Mutations at the interface of a minibinder with Pseudomonas immunity protein 50

The starting design is a 63-residue minibinder that cannot be placed with confidence on its target, immunity protein 50 from Pseudomonas.

Starting design: METLYAKDRNGNVIARVDVFRQESKGLYLIFIFDKYGNLYYIPVEVSEEEAKELAKAIVEALE

Target: MRLNSILECEGTIVEIDEYVPLIVRFESSRDSLPLYWRAGNGKTSLLEIGLNRYTGQIINVTVVAAGSVKMEGWKARVDGFILDVGIPAFKLERWGAGGSYSDNYIDDFSLEFELVVGVDEACILLGKRQDIDRVVENGCVSFGFSSSGELLSIRISCLRPNEVALLESHFCH

Predicted structure:
């Protein structure tokens, strides 16, 4: 997942329930079938990101299951990153340009992620925290990128205590 | 995980249906992603074979 551009902020809806650990949705027009990227192992861990097929703007993030979970929280941020305000749009070159409907989905099931749950936040880590060079912030949701523009993290802040407790209940060990 | 596609008469994908085993709860989640990007899910306490049969029935109903 590579950053292409930064667009104007969108409203955000965070959903945590009994069955699905974490859904983040951005309030954008949905007049077409999204493009999807999936990570984890596709069995015991699954992360899905939906994109607008024309702009590449992120439209949702779904954590279906996480195999690597850390309950210590995000302790400190590394200084020296670039901070931008907006919502990321991703490069679409990996998805097929033609009319093939199987081209709407990319499974990157060799790319594991870690879910880090803190006092009032959750972070999806796709890479090393130390490699984050740029952060794109859309309200309570921020996206960490490497110097090459690779997505390394998705952080949801401002979680209420009941939301954290419900999220933790999915990983009760 | 099993993935099924619902298609219209012209072969356009109009929905995706995924069957995912949620080990922590001992059940299956059936995810439905419609053509507008909306996500629906159904937790079911059934066998893998029954969950796959339900997913196929959902695809047929959407087509």
């Amino acid at each position: 997942m590579r950053l292409n551009s930064i667009l104007e902020c969108e409203g955000t809806i965070v959903e945590i329930d009994e069955y699905v650990p974490l859904i983040v949705r951005f309030e954008s027009s949905r007049d077409s079938l999204p493009l999807y990227w999936r990570a984890g192992n596709g069995k015991t861990s699954l992360l899905e990101i939906g994109l607008n097929r024309y702009t590449g703007q992120i439209i949702n993030v779904t954590v279906v299951a996480a195999g690597s979970v850390k309950m210590e929280g995000w302790k400190a941020r590394v200084d020296g990153f670039i901070l931008d305000v907006g919502i990321p749009a991703f490069k679409l070159e990996r998805w097929g340009a033609g009319g093939s409907y199987s081209d709407n989905y990319i499974d990157d099931f060799s790319l594991e992620f870690e879910l880090v749950v803190g006092v009032d936040e959750a972070c999806i880590l796709l890479g090393k925290r130390q490699d984050i060079d740029r952060v794109v912030e859309n309200g309570c949701v921020s996206f960490g990128f490497s110097s090459s523009g690779e997505l390394l993290s998705i952080r949801i802040s401002c979680l209420r205590p009941n939301e954290v407790a419900l999220l933790e209940s999915h990983f009760c060990h | 995980m099993e993935t099924l596609y619902a298609k219209d008469r012209n072969g356009n994908v109009i929905a995706r249906v995924d069957v995912f085993r949620q080990e922590s709860k001992g059940l299956y989640l059936i995810f439905i992603f419609d053509k507008y990007g909306n996500l629906y899910y159904i937790p079911v306490e059934v066998s893998e074979e029954e969950a796959k049969e339900l997913a196929k029935a959902i695809v047929e109903a959407l087509e």

All structures and outcomes here express a computed view of the interface, and none is a laboratory measurement. Each trial mutates the baseline, meaning the best design so far, and is compared with it.

Trial 1 makes F33R in the binder's third strand, and computed binding goes up. The design now has a definite pose, in which R33 lies against target Y36, forms a salt bridge with target E48, and hydrogen bonds to target T62, with a backbone hydrogen bond to target Y105. Arginine probably suits this partly acidic patch because it offers charge and hydrogen bond donors that phenylalanine lacks. F33R enters the baseline.

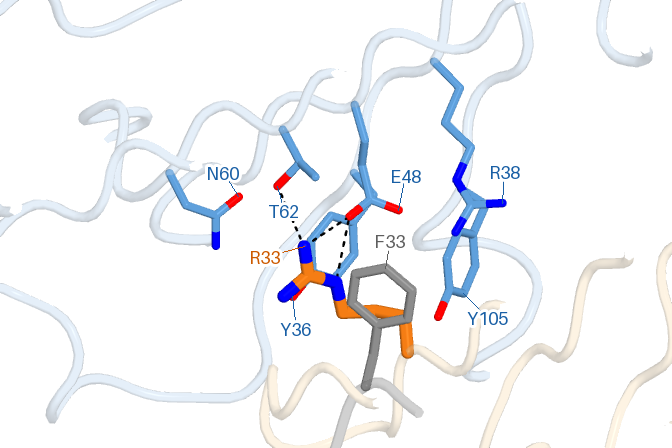
Binder F33R with target Y36, E48, T62 and Y105, with the old side chain gray, the new one orange and target residues blue. Here and below, any dashes link polar atoms that lie close in one sampled model; only those that persist from model to model count as bonds in the text.

Trial 2, Q22E in the second strand, ranks worse. Glutamine hydrogen bonds to the backbone of target Y19, whereas glutamate finds no lasting partner, plausibly because its carboxylate cannot act as a donor. Binder L29 gains contact with target Y19, but binder R33 loses its backbone bond to target Y105.

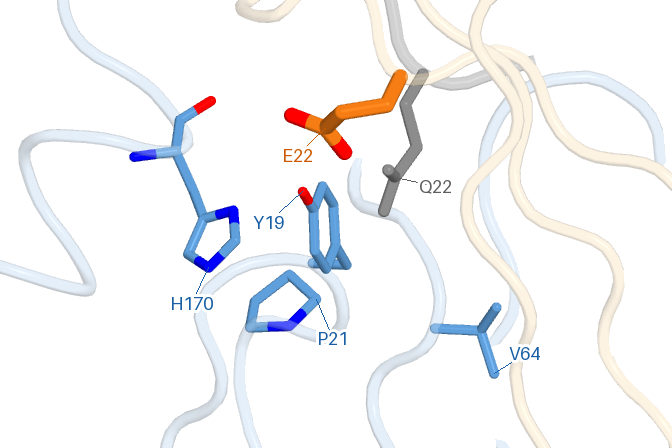
Binder Q22E with target Y19, P21, V64 and H170.

In trial 3, R16E in the second strand is predicted to be harmful. Arginine sits close to the like charge of target R38 but pairs with target D107. Glutamate gives up that salt bridge, touching target Y101 and hydrogen bonding to target Y105 instead. Binder R33 also loses its bonds to target T62 and Y105, so disruption nearby may outweigh any relief of repulsion.

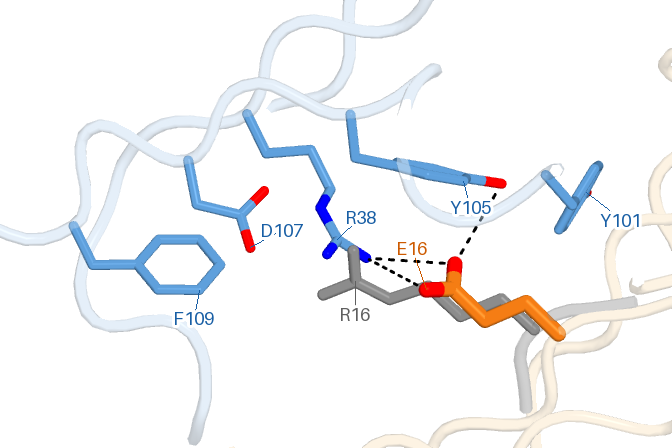
Binder R16E with target R38, Y101, Y105 and D107.

Trial 4 introduces R33Y, and the modelled interface deteriorates sharply. The binder no longer has a reliable placement. Tyrosine can hydrogen bond but cannot replace the salt bridge to target E48, which suggests that positive charge is an important part of what arginine contributes here.

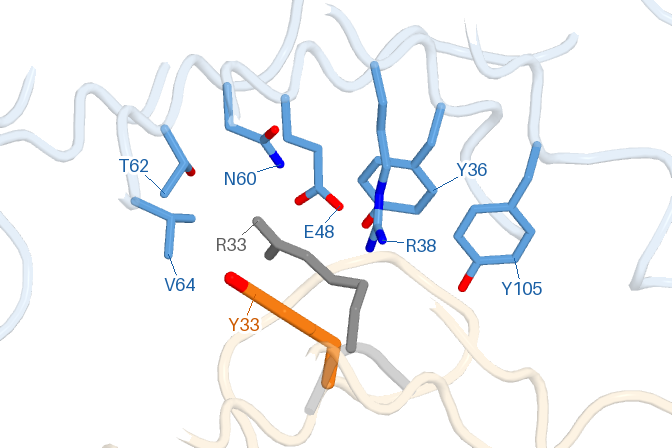
Binder R33Y, laid onto the earlier design's pose, with target Y36, E48 and T62.

Trial 5, the loop mutation E23D, is predicted to be harmless, with no clear gain. Glutamate has no persistent contact, and the shorter aspartate only grazes target T44. Although some contacts shift elsewhere, exchanging one acid for another at the rim appears to matter little. The baseline keeps E23.

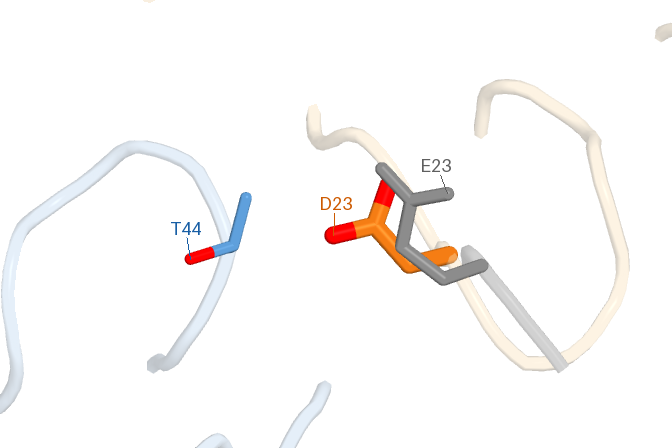
Binder E23D with target T44.

With F20E in trial 6, computed binding stays about level. On the second strand, phenylalanine rests against target K43, S45, L46 and V64. Glutamate retains much of this packing and hydrogen bonds to the backbone of target K43 and T44. New polar contacts here and at neighboring binder residues may compensate for the missing ring. The mutation is not carried forward.

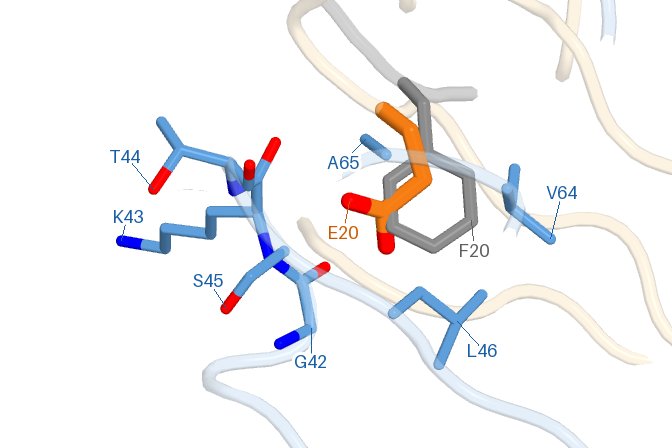
Binder F20E with target K43, T44, L46 and V64.

Trial 7 places K35I in a loop and ranks about the same. Lysine touches target L33 and Y101, while isoleucine keeps only the leucine contact. Either side chain can offer hydrocarbon to target L33, which may explain the tolerance. K35 stays in the baseline.

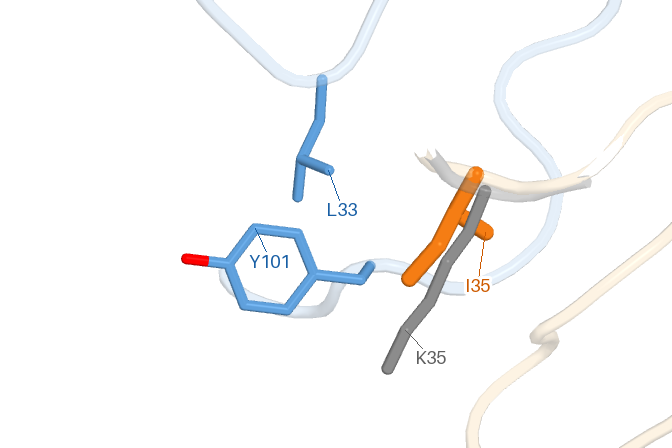
Binder K35I with target L33 and Y101.

In trial 8, F31L in the third strand is computed to be favorable. Phenylalanine contacts target T62 and V64, and leucine keeps only the latter. Meanwhile, binder R16 moves its salt bridge from target D107 to target E48. A smaller hydrophobic side chain may let the surrounding residues settle more comfortably against the target's strands. F31L joins F33R in the baseline.

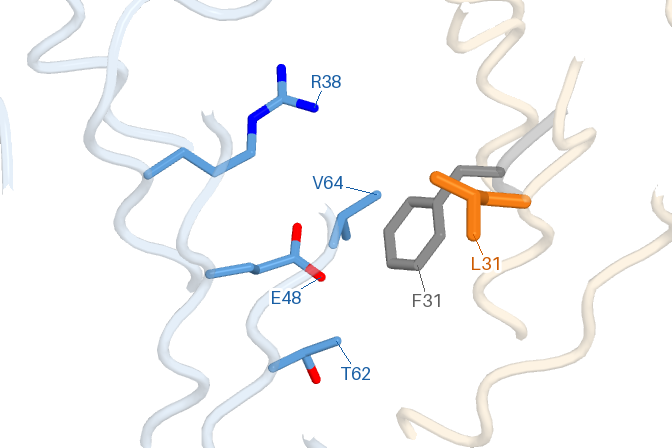
Binder F31L with target R38, E48, T62 and V64.

Trial 9 combines R16D+G37Y, and computed binding goes down steeply. No dependable pose remains. Aspartate removes the salt bridge to target E48 and could repel that acid. Tyrosine adds bulk in the fourth strand, where glycine only skims target P34, Y36 and N60. Either change could be responsible, and this trial does not separate them.

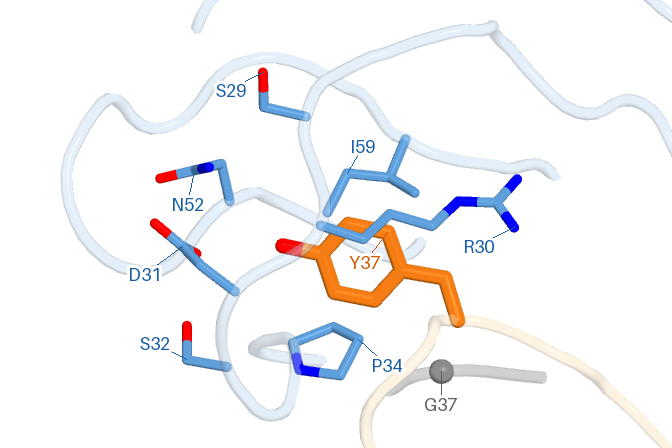
Binder G37Y with target R30, D31, S32 and P34.

Trial 10 tests G37M alone, which ranks far worse. Methionine makes fuller contact than glycine, lying against target L33, P34 and Y36, but binder K25 and L27 both lose their packing against target Y19. A large side chain here may shift the binder or strain a backbone shape that glycine permits, so added local contact need not help the whole interface.

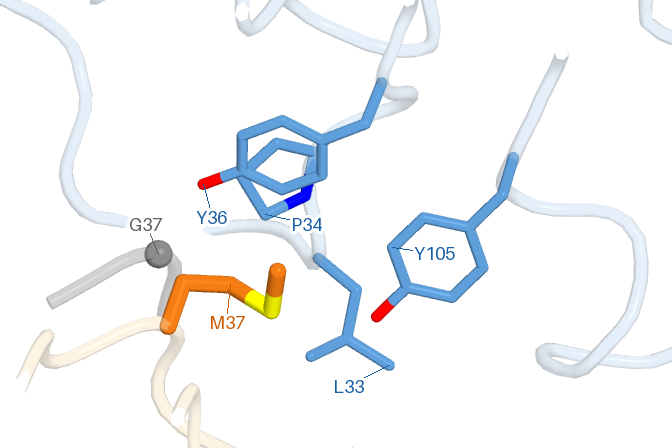
Binder G37M with target L33, P34, Y36 and Y105.

Trial 11, the reversion R33F, is computed to be unfavorable. With binder L31 present the design still has a pose, and phenylalanine rests against target Y36 and E48. However, the salt bridge to target E48 and the hydrogen bond to target T62 are gone. Packing alone seems a poor substitute for these polar interactions.

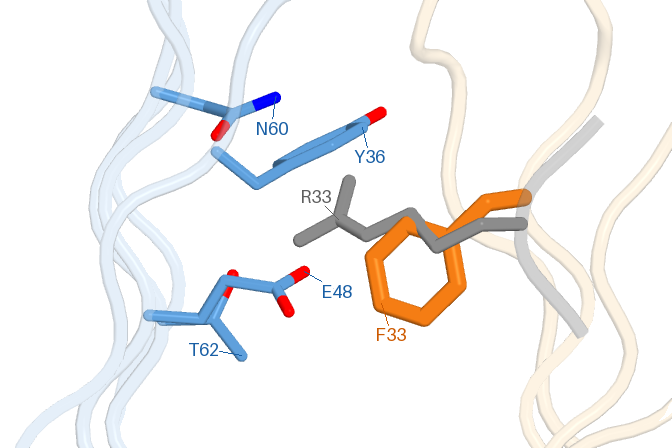
Binder R33F with target Y36, E48, N60 and T62.

In trial 12, P43A in the fourth strand leaves computed binding essentially unchanged. Alanine touches target Y19 just as proline does, although binder K25 loses its packing on that ring. A small nonpolar side chain appears sufficient here. The baseline retains P43.

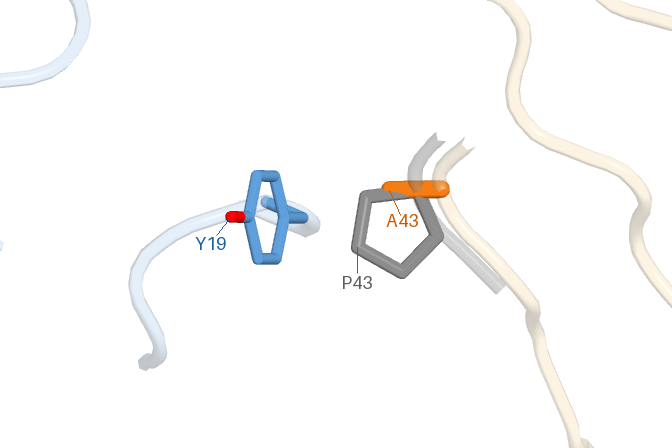
Binder P43A with target Y19.

Trial 13 makes M1K at the binder's amino terminus, and the modelled interface deteriorates. Methionine nestles against target G42, L46 and F109, whereas lysine leaves this largely nonpolar patch and touches target K43. Lost hydrophobic packing is a likely cause, though binder R16 also switches its salt bridge from target E48 back to target D107.

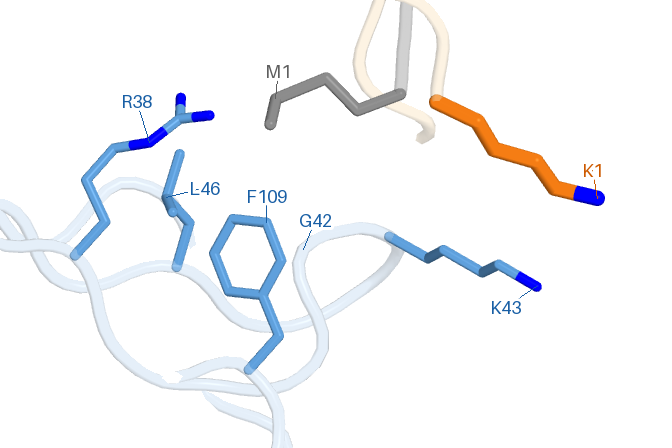
Binder M1K with target G42, K43, L46 and F109.

Trial 14, L29V in the third strand, is predicted to be harmful. Leucine only brushes target Y19, V20 and V64, and the shorter valine makes no sustained contact. This small local loss hardly explains the result, so the cost may be indirect. Binder Q22 and K25 lose their hydrogen bonds to the backbone of target Y19 and E18, respectively, and binder R16 trades target E48 for D107.

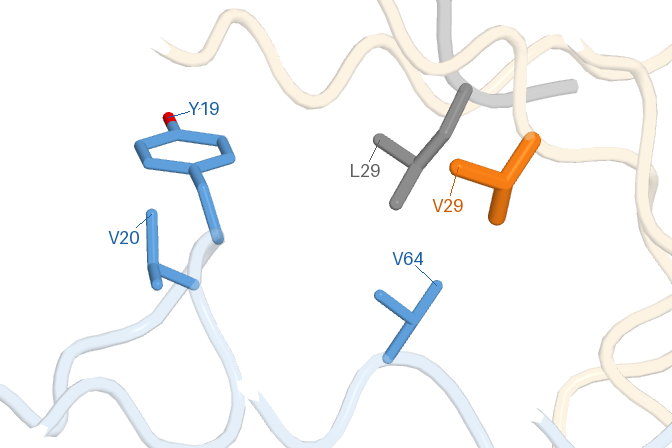
Binder L29V with target Y19, V20 and V64.

With Y41K in trial 15, the modelled interface improves. On the fourth strand, tyrosine hydrogen bonds to target D17 and lies against target D17, Y19 and V20. Lysine forms a salt bridge with that aspartate while still touching the valine, so charge pairing seems more useful here than an aromatic ring. Elsewhere, the backbones of binder M1 and target G42 gain a hydrogen bond. Y41K is added to the baseline.

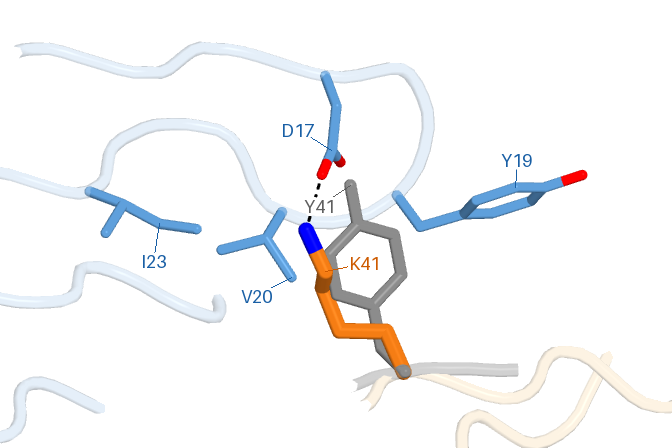
Binder Y41K with target D17, Y19, V20 and I23.

Trial 16, M1W+G37F, ranks far worse. The binder's position on the target becomes uncertain. Tryptophan may fit poorly where methionine meets target L46 and F109, and phenylalanine again adds bulk in place of the glycine near target P34 and Y36. The G37M result makes the second explanation plausible, but the separate effect of M1W is unknown.

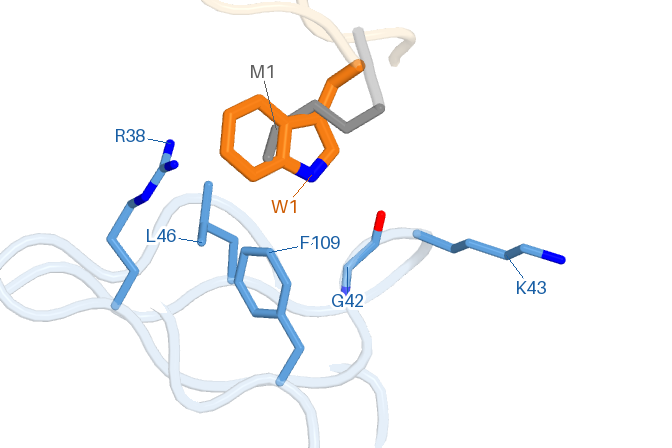
Binder M1W with target G42, K43, L46 and F109.

Trial 17 pairs Y5Q+Q22L, and computed binding goes up. In the first strand, binder Q5 keeps the contact that tyrosine makes with target Y105. Binder L22 exchanges a hydrogen bond to the backbone of target Y19 for packing against that residue, a role suited to a nonpolar side chain. Binder T3 also gains a hydrogen bond to target R38 and contact with target Y105. Neither mutation can be credited alone, and both enter the baseline.

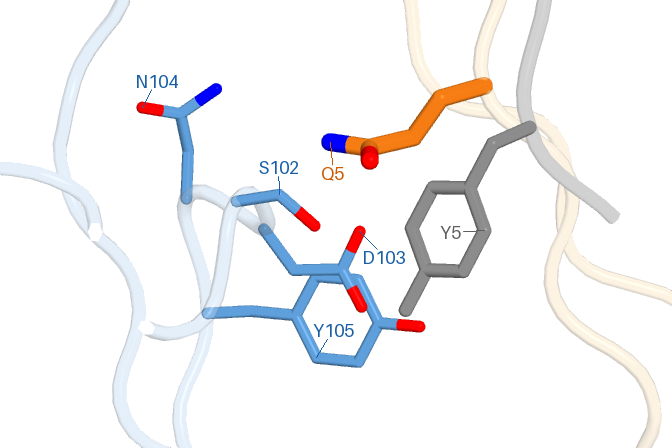
Binder Y5Q with target S102, D103, N104 and Y105.

In trial 18, L31W is computed to be strongly unfavorable. Leucine touches target V64, while tryptophan also reaches target T62, as phenylalanine does. Binder M1 loses contact with target F109, and binder T3 and Q5 lose contact with target Y105. The bulky ring may prop the surfaces apart, consistent with leucine outranking both aromatic residues at this position. L31 is retained.

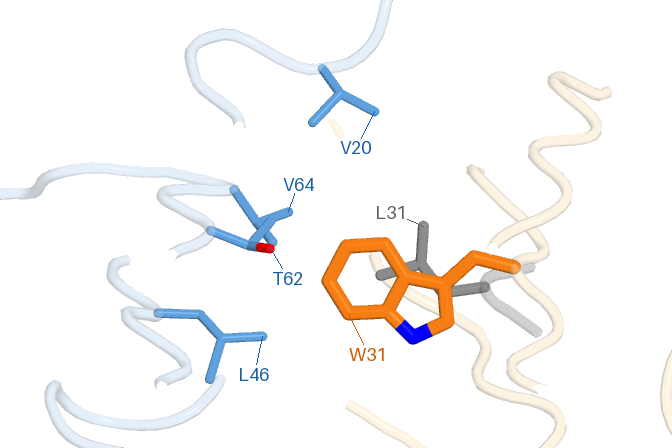
Binder L31W with target V20, L46, T62 and V64.

The best design is the baseline from trial 17, carrying Y5Q+Q22L+F31L+F33R+Y41K. It ranks far better than the start, and its interface is predicted with confidence.

Final design: METLQAKDRNGNVIARVDVFRLESKGLYLILIRDKYGNLYKIPVEVSEEEAKELAKAIVEALE

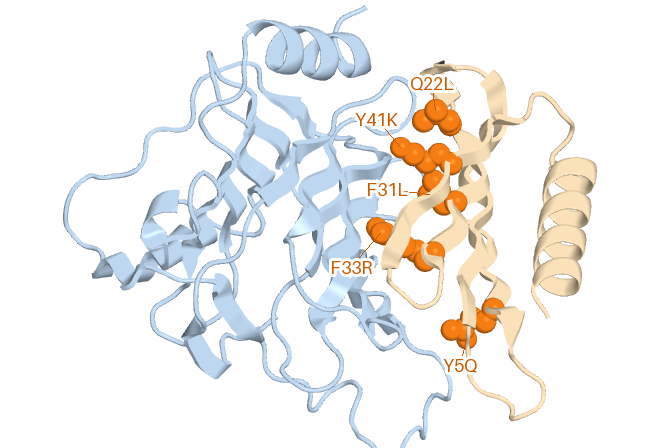
The whole final complex, with the target pale blue, the binder pale orange and side chains that differ from the start as orange spheres.

Against this target, the predictions favor a binder whose strands present positive side chains to the target's acids. The clearest case is binder R33, which engages target E48, T62 and Y36 and outranks both phenylalanine and tyrosine. Binder R16 also pairs with target E48, and binder K41 with target D17. Binder D18 and T3 supply polar partners for target R38, although neither position is tested by mutation.

Around these charges, the predictions favor nonpolar side chains of moderate size: binder L31 against target V64, binder M1 against target L46 and F109, and binder L29 and L22 against target Y19, with L22 supported only in combination with Q5. Binder positions 20, 23, 35 and 43 each tolerate the one replacement tried. The changes to avoid in the binder are aromatic residues at 31 or 33, acids at 16 or 22, lysine at 1, valine at 29, and a large side chain in place of G37.